Student: How does a nanobody grip a patch made largely of greasy helical side chains, bordered by a loop with polar groups and a few charges? The target is RuvC, a crossover junction endodeoxyribonuclease from Alphaproteobacteria.

Target sequence: MRILGLDPSLSSTGWGIIEVESNRMRYVADGYIKTDAKMNIADRLAVIHNCLNEVLAAYRPDEAAIEQVFLNDNPTSTIKLGMARGVVILAPSLFGITVTEYEPNKIKKAVVGVGKAAKNQVETMVKILLPGCRPKNNDSSDALAIAICHFNNRGIRKLGGGS

Starting nanobody: QVQLQESGGGLVQAGGSLRLSCAGSGRTSSIVLTAWFRQAPGKEREFVSSILFAGGYTVYRDSVKGRFTIARDNAANAVYLQMNSLKPEDTAVYYCAAASDLLGPWYWGQGTQVTVSS

Structure prediction before any mutation:
């Protein structure tokens, strides 16, 4: 089965896919979706939606995970993140893929063992945990970390609901 | 608290048609999306089609595009899957599933068998 990790952003949405077999994870793919700040917001959201649909069709993930967001002091930045996040949640849902949220500190703990990690510690641990992986950028590296977090936590949830 | 019941499955010859129904009961007014899945023996469950209730936006698996149509009947509180030009590879148990919160759990029906003979 495959897990899709998603790191929403209006400017650069990260995505990462891992394969899970017999309680082992393997790298499948990663990437990011850039949009131009000169485009109007609706066109930027359409780019994210369309590119994510291509990823979903190509790799057919079974489950998806996304980082939980917190409101910040910049209302414009918060609204724009919310718009991108809405598209990123909706697209996999339209393919019948469940989307699970994880707190930022939980994601970092799952990958590096501590809740507060330096920037490069996440990417370094992603490369160690997923042999053969060279993340395209920080956004796709963070998306792979979200997928790894889901891998570590899905077993706990699934024990209560059966396999 | 949503319960789903599929119906309309059966045996059909290749090239034939079937219409599956997914009837909801309980707190169905909260449903925002319904999807059809199928599972053939010895295979993993796969997505077939979905409909987003707001706006009626639909998605189809590529192998069924142009042959299958998903539709909602608001008055009957039901979602239908019209399956035309059926092929033996469409043989499976078909499940409907619904979400009232896209970040929450999905509700599942018990499934209905579709068998397409060559």
């Amino acid at each position: 089965m495959r897990i899709l990790g998603l790191d929403p952003s209006l400017s650069s949405t990260g995505w990462g896919i891992i394969e899970v077999e017999s309680n082992r994870m393997r790298y499948v793919a990663d990437g990011y979706i850039k949009t131009d700040a000169k485009m109007n917001i609706a066109d930027r959201l359409a780019v994210i939606h369309n590119c994510l649909n291509e990823v979903l069709a190509a790799y057919r993930p079974d489950e998806a995970a996304i980082e939980q967001v917190f409101l910040n002091d910049n209302p414009t930045s918060t609204i724009k993140l919310g718009m991108a996040r809405g598209v990123v949640i909706l697209a996999p849902s339209l393919f019948g893929i469940t989307v699970t949220e994880y707190e930022p500190n939980k994601i970092k703990k799952a990958v590096v063992g501590v809740g507060k990690a330096a920037k490069n510690q996440v990417e370094t641990m992603v490369k160690i945990l997923l042999p053969g992986c060279r993340p395209k950028n920080n956004d796709s590296s963070d998306a792979l970390a979200i997928a790894i977090c889901h891998f570590n936590n899905r077993g706990i949830r699934k024990l209560g609901g059966g396999s | 608290q949503v319960q789903l019941q599929e119906s309309g499955g059966g045996l059909v010859q290749a090239g034939g048609s079937l219409r599956l129904s997914c009837a909801g009961s309980g707190r169905t007014s909260s449903i925002v999306l319904t999807a059809w899945f199928r599972q053939a023996p010895g295979k993993e469950r796969e997505f077939v089609s979905s409909i987003l209730f707001a706006g009626g936006y639909t998605v189809y698996r590529d192998s069924v595009k142009g042959r299958f149509t998903i539709a909602r009947d608001n008055a009957a509180n039901a979602v239908y899957l019209q399956m035309n030009s059926l092929k033996p590879e469409d043989t499976a148990v078909y499940y409907c599933a619904a979400a009232s919160d896209l970040l929450g759990p999905w509700y599942w029906g018990q499934g209905t068998q579709v068998t397409v003979s060559s």

Tutor: It has to bury the hydrocarbon without leaving polar groups stranded. All structures and outcomes here are computed rather than measured, with each effect drawn from comparing predicted interfaces. Numbering is sequential along each chain, with no antibody scheme.

At the start, binder L33, F47, Y57 and V59 surround target L94, and binder S50 hydrogen-bonds to its backbone. Binder L52, L102 and L103 cover the area around target I89 and L90, while binder F37 and W106 meet the loop at target G96. Each round makes replacements in the reference, the best design so far.

Student: What happens with Y57->L and W106->N?

Tutor: The calculation strongly disfavors them. Binder Y57 in CDR2 rests on target L94, and W106 in CDR3 covers target G96 and T98. Smaller side chains may leave these surfaces uncovered, but the variant has no reliable pose to confirm that.

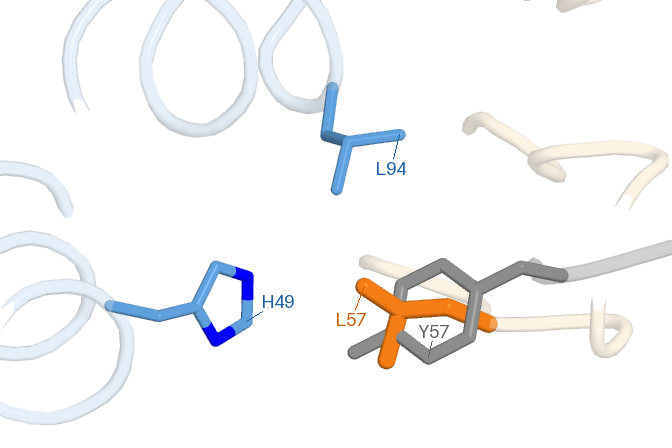
Y57->L near target H49 and L94, with the old side chain gray, the new one orange and target residues blue. Here and below, any dashes link polar atoms that lie close in one sampled model; the text follows the consensus of the predictions, so the two can differ.

Student: And L52->F with Y57->F?

Tutor: This is expected to be a much weaker binder. In CDR2, L52 meets target L90 and Y57 meets target L94. One gains a rigid ring and the other loses a hydroxyl. Both are hydrophobic, yet the model cannot place the binder with confidence.

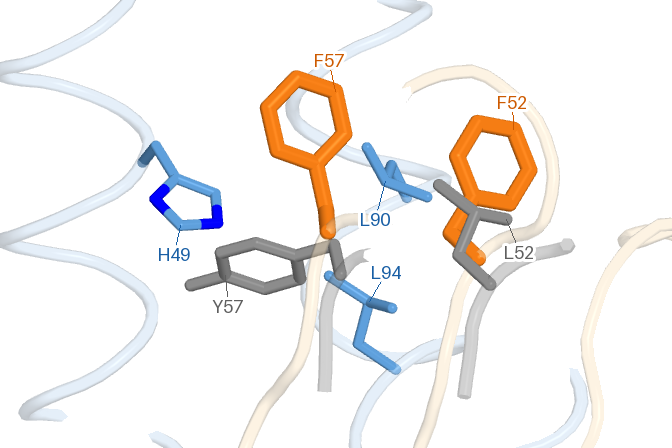
L52->F and Y57->F near target H49, L90 and L94.

Student: What about L33->M and L52->Y?

Tutor: The modelled interaction gets far weaker, and the docking is uncertain. Binder L33 in CDR1 trades its branched contact with target L94 for a flexible chain, while position 52 again brings a ring toward target L90. Crowding is possible, though neither replacement is isolated.

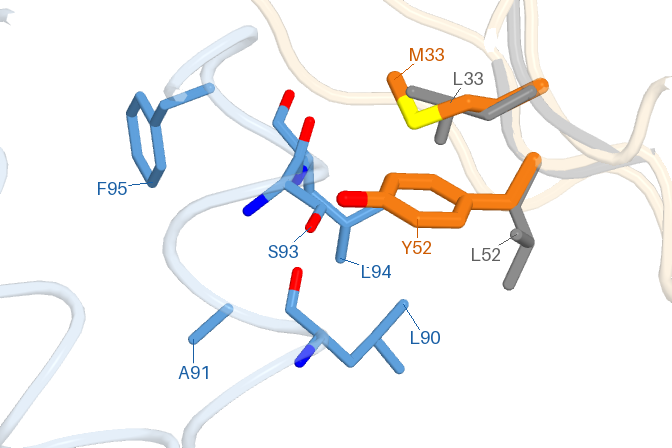
L33->M and L52->Y overlaid on the earlier pose, near target L90, S93 and L94.

Student: How do F53->H and L103->F fare?

Tutor: They are predicted to weaken binding greatly, leaving no dependable pose. Binder F53 in CDR2 has no steady target contact, whereas L103 in CDR3 lies against target I89, V99 and E101. That makes the larger ring at 103 the likelier cause.

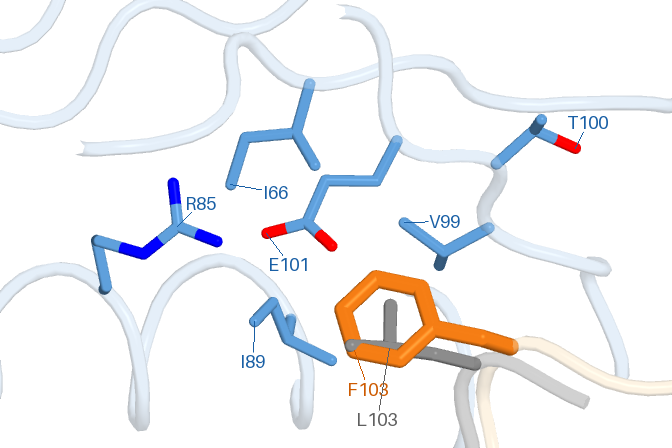
L103->F near target I89, V99 and E101.

Student: Suppose L103->F comes with L52->I.

Tutor: That pair is heavily disfavored by the calculation, with no settled placement. Isoleucine moves the branch of binder L52 closer to its backbone, which could disturb the fit on target L90. The ring facing target I89 and V99 remains a suspect too.

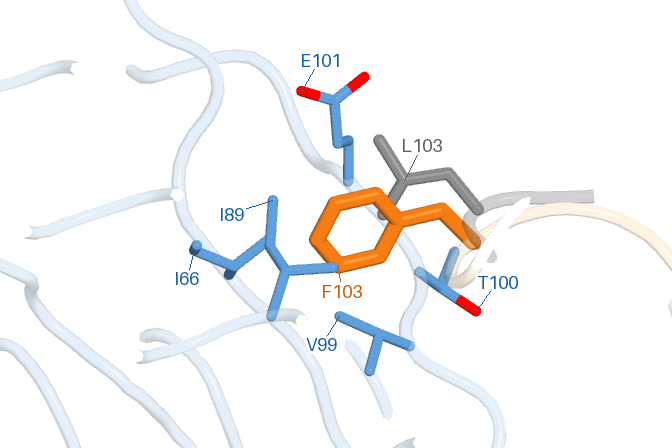
L103->F overlaid on the earlier pose, near target I89, V99 and E101.

Student: What do V32->I and F53->H do?

Tutor: They are predicted to strengthen binding, so this becomes the reference. Binder position 32 in CDR1 gains a carbon and 53 becomes more polar, but neither touches the target steadily before or after. Neighboring L33 newly reaches target S93, perhaps through a loop adjustment, so any explanation is indirect.

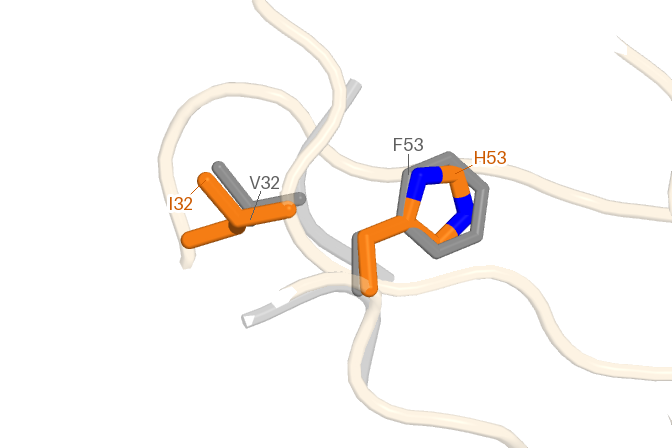
V32->I and F53->H, with no target residue close enough to be drawn.

Student: What about Y57->Q and W106->R?

Tutor: The variant is predicted to bind far more weakly than the new reference. The binder's rings on target L94 and G96 give way to flexible polar chains. Without a trustworthy pose, there is no telling whether these find partners.

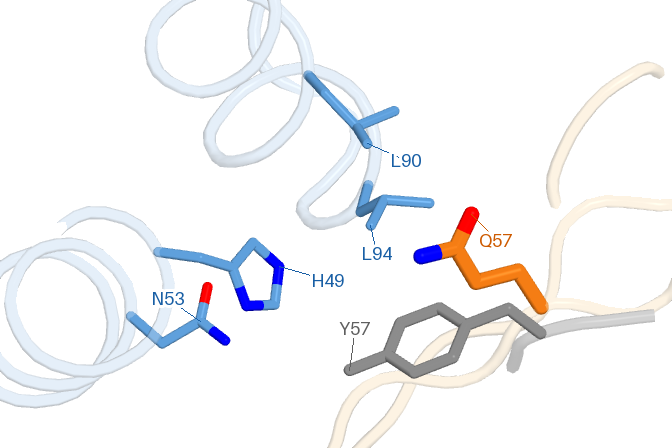
Y57->Q near target H49, N53, L90 and L94.

Student: And L33->I with A99->L?

Tutor: The modelled interaction gets stronger, and both are carried forward. Binder I33 keeps the contacts of leucine with target S93 and L94. In CDR3, A99 has no steady contact, while L99 just grazes target S93, which binder L102 stops touching. The pair may fill the space beside the helix more snugly.

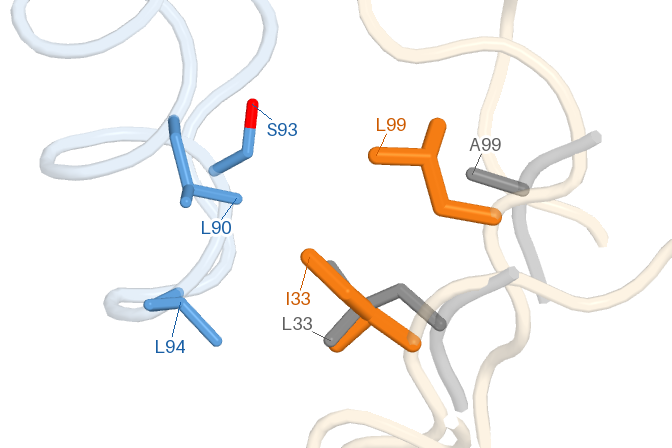
L33->I and A99->L near target L90, S93 and L94.

Student: What comes of S50->I and W106->Q?

Tutor: A much weaker binder is expected, with no clear pose. Binder S50 in CDR2 hydrogen-bonds to the backbone of target L94, which an isoleucine side chain cannot do. Glutamine also removes the broad ring lying on target G96, so either could contribute.

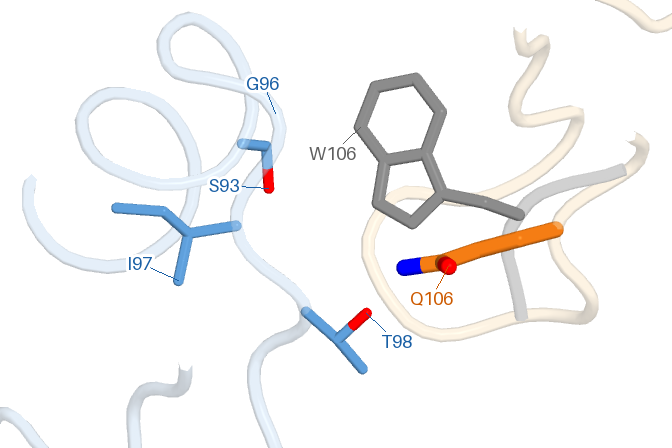
W106->Q overlaid on the earlier pose, near target G96, I97 and T98.

Student: What do Y57->Q and W106->R do in the present reference?

Tutor: Here the design is predicted to bind more tightly, and it becomes the reference. Binder Q57 lies against target L94 as tyrosine did. Where tryptophan simply covered target G96, R106 hydrogen-bonds to that backbone and to target T98, a good use of arginine's reach and donor groups. Binder D62 also forms a salt bridge with target R60, and binder R61 no longer sits near that like charge.

The same pair is disfavored before I33 and L99 are present, so its predicted effect appears to depend on the surrounding residues.

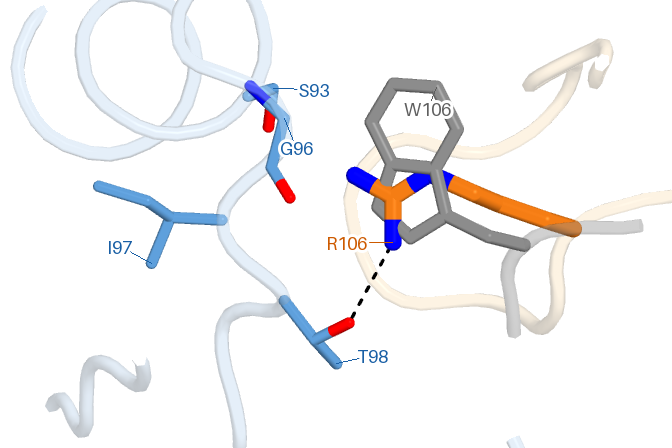
W106->R near target S93, G96, I97 and T98.

Student: How about I33->Y and L99->A?

Tutor: The calculation disfavors this by a wide margin and finds no convincing pose. Tyrosine may be too large where binder I33 meets target S93 and L94, and alanine probably loses the light touch of L99 on target S93.

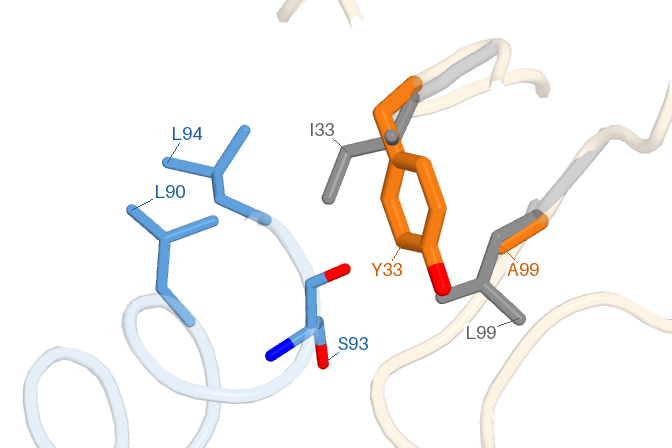
I33->Y and L99->A overlaid on the earlier pose, near target L90, S93 and L94.

Student: And S50->K with Q57->I?

Tutor: Binding is predicted to weaken sharply, and the placement is unreliable. Lysine puts a long, charged chain where the binder's small serine bonds to the backbone of target L94. Isoleucine also changes the shape resting on that leucine, so their effects cannot be separated.

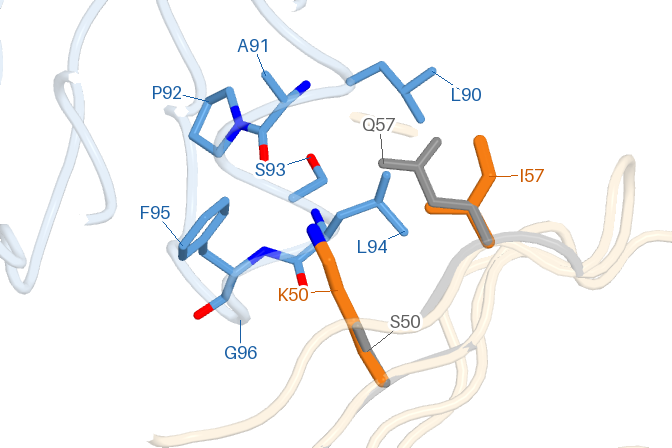
S50->K and Q57->I overlaid on the earlier pose, near target S93, L94 and F95.

Student: What happens with L102->I and R106->K?

Tutor: The modelled interaction gets much weaker. Binder I102 in CDR3 keeps leucine's contacts with target I89 and L90 and adds S93. K106 still hydrogen-bonds to target T98 but loses the G96 backbone. Lysine's compact amine may not span what arginine's broad tip does, though the altered branching at 102 could also matter.

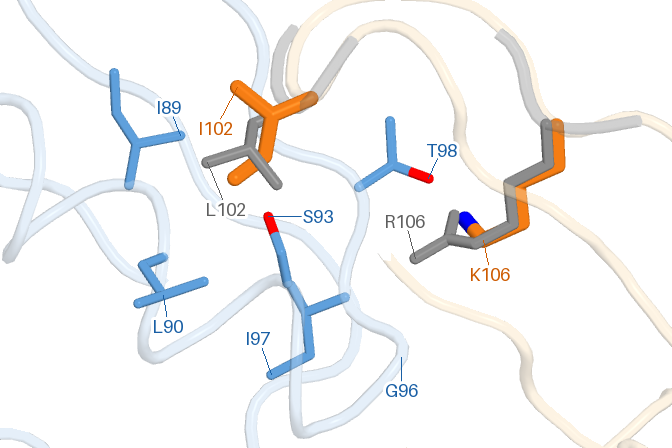
L102->I and R106->K near target I89, L90, G96 and T98.

Student: What about S50->L and V59->T?

Tutor: This variant is expected to be a far weaker binder, and its pose is unresolved. Leucine removes the hydroxyl facing the backbone of target L94. Threonine adds one where binder V59 in CDR2 contacts target L94 and F95. Both plausibly mismatch their surroundings.

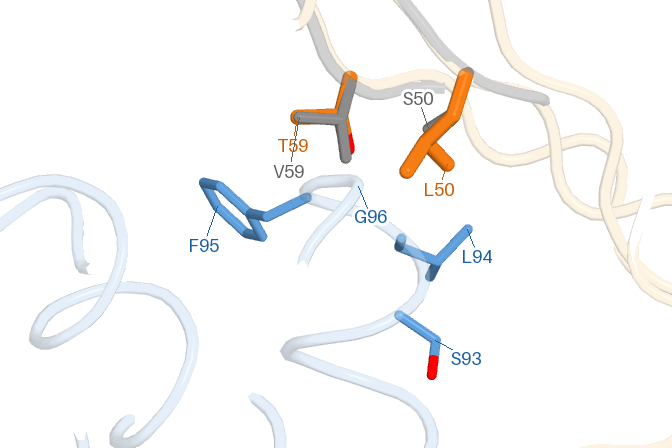
S50->L and V59->T overlaid on the earlier pose, near target L94, F95 and G96.

Student: And S50->N with L102->A?

Tutor: They are strongly disfavored by the calculation, which yields no firm pose. Asparagine can donate a hydrogen bond, but may be too large to take serine's place at target L94. Alanine strips away most of the binder side chain covering target I89 and L90.

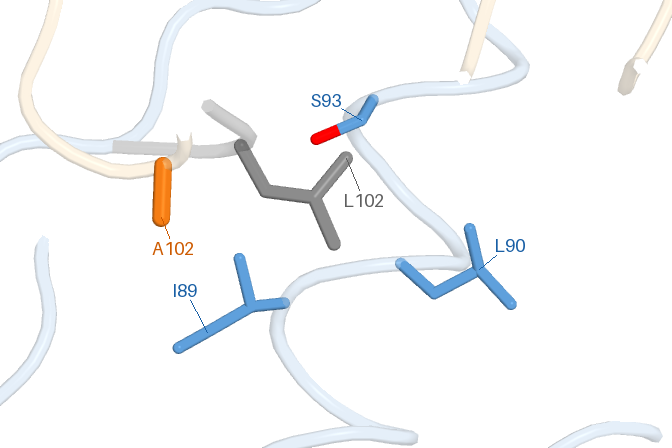
L102->A overlaid on the earlier pose, near target I89, L90 and S93.

Student: How do Q57->V and L103->F fare?

Tutor: The design is predicted to bind much more weakly. Binder V57 only skims target L94, where glutamine sat against it, while F103 keeps leucine's partners, target I89, V99 and E101. Binder F47 gains contact with target L94, but binder L102 loses target L90.

The salt bridge also disappears, and like charges approach: binder R61 to target R60, and binder E44 to target D62. This suggests that the whole nanobody shifts, perhaps to accommodate the ring.

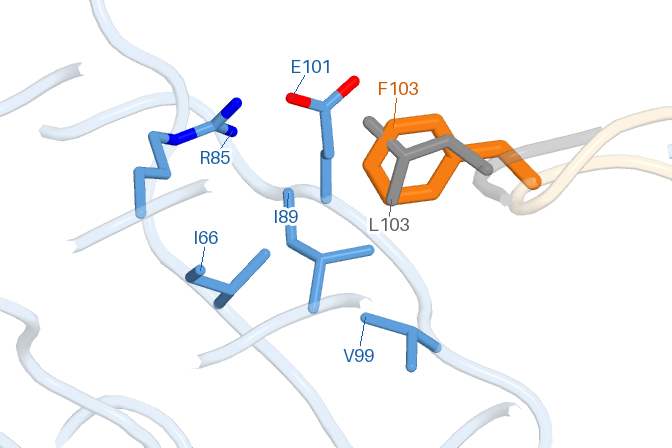
L103->F near target R85, I89, V99 and E101.

Student: What about I33->L and L103->G?

Tutor: The modelled interaction gets far weaker, with no credible docking. Leucine at 33, beside target S93 and L94, is tolerated in earlier references. Glycine is the likelier problem, since it removes the side chain against target I89, V99 and E101 and may loosen CDR3.

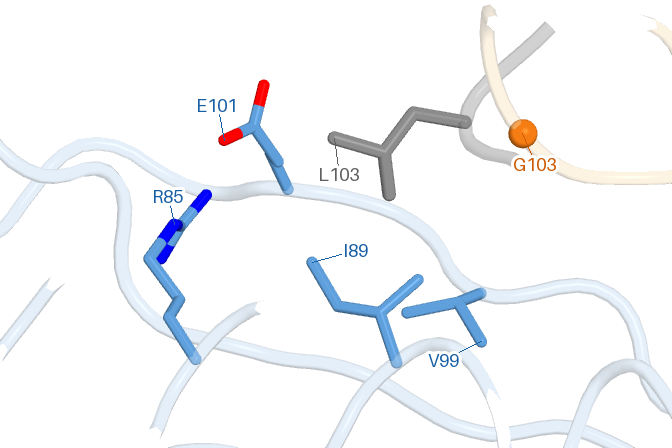
L103->G overlaid on the earlier pose, near target I89, V99 and E101.

Student: Which design is best overall?

Tutor: The one carrying V32->I, L33->I, F53->H, Y57->Q, A99->L and W106->R. It is predicted to bind far more tightly than the start, although confidence in its interface is only moderate.

Final nanobody: QVQLQESGGGLVQAGGSLRLSCAGSGRTSSIIITAWFRQAPGKEREFVSSILHAGGQTVYRDSVKGRFTIARDNAANAVYLQMNSLKPEDTAVYYCAALSDLLGPRYWGQGTQVTVSS

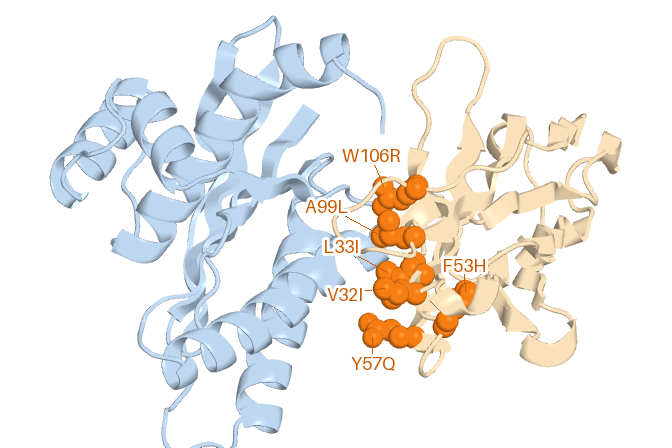
The whole final complex, with the target pale blue, the binder pale orange and side chains that differ from the start as orange spheres.

Student: So what does this target want from a binder?

Tutor: The predictions favor a close-fitting hydrophobic core with polar partners at particular spots. Around target L94, they favor binder I33, L52, Q57 and V59, with a small S50 bonding to the backbone. Framework F37 and F47 cover target G96, and F47 also meets target F95. Leucines at binder 102 and 103 suit the surface formed by target I89, L90 and V99.

At the edge, they favor binder R106 bonding to target G96 and T98, provided I33 and L99 are in place, and binder D62 pairing with target R60.

They argue against larger residues at binder 50, rings at 33, 52 or 103, cutting back 102 or 103, and lysine at 106. Since every round pairs its replacements, these preferences for single positions remain inferences.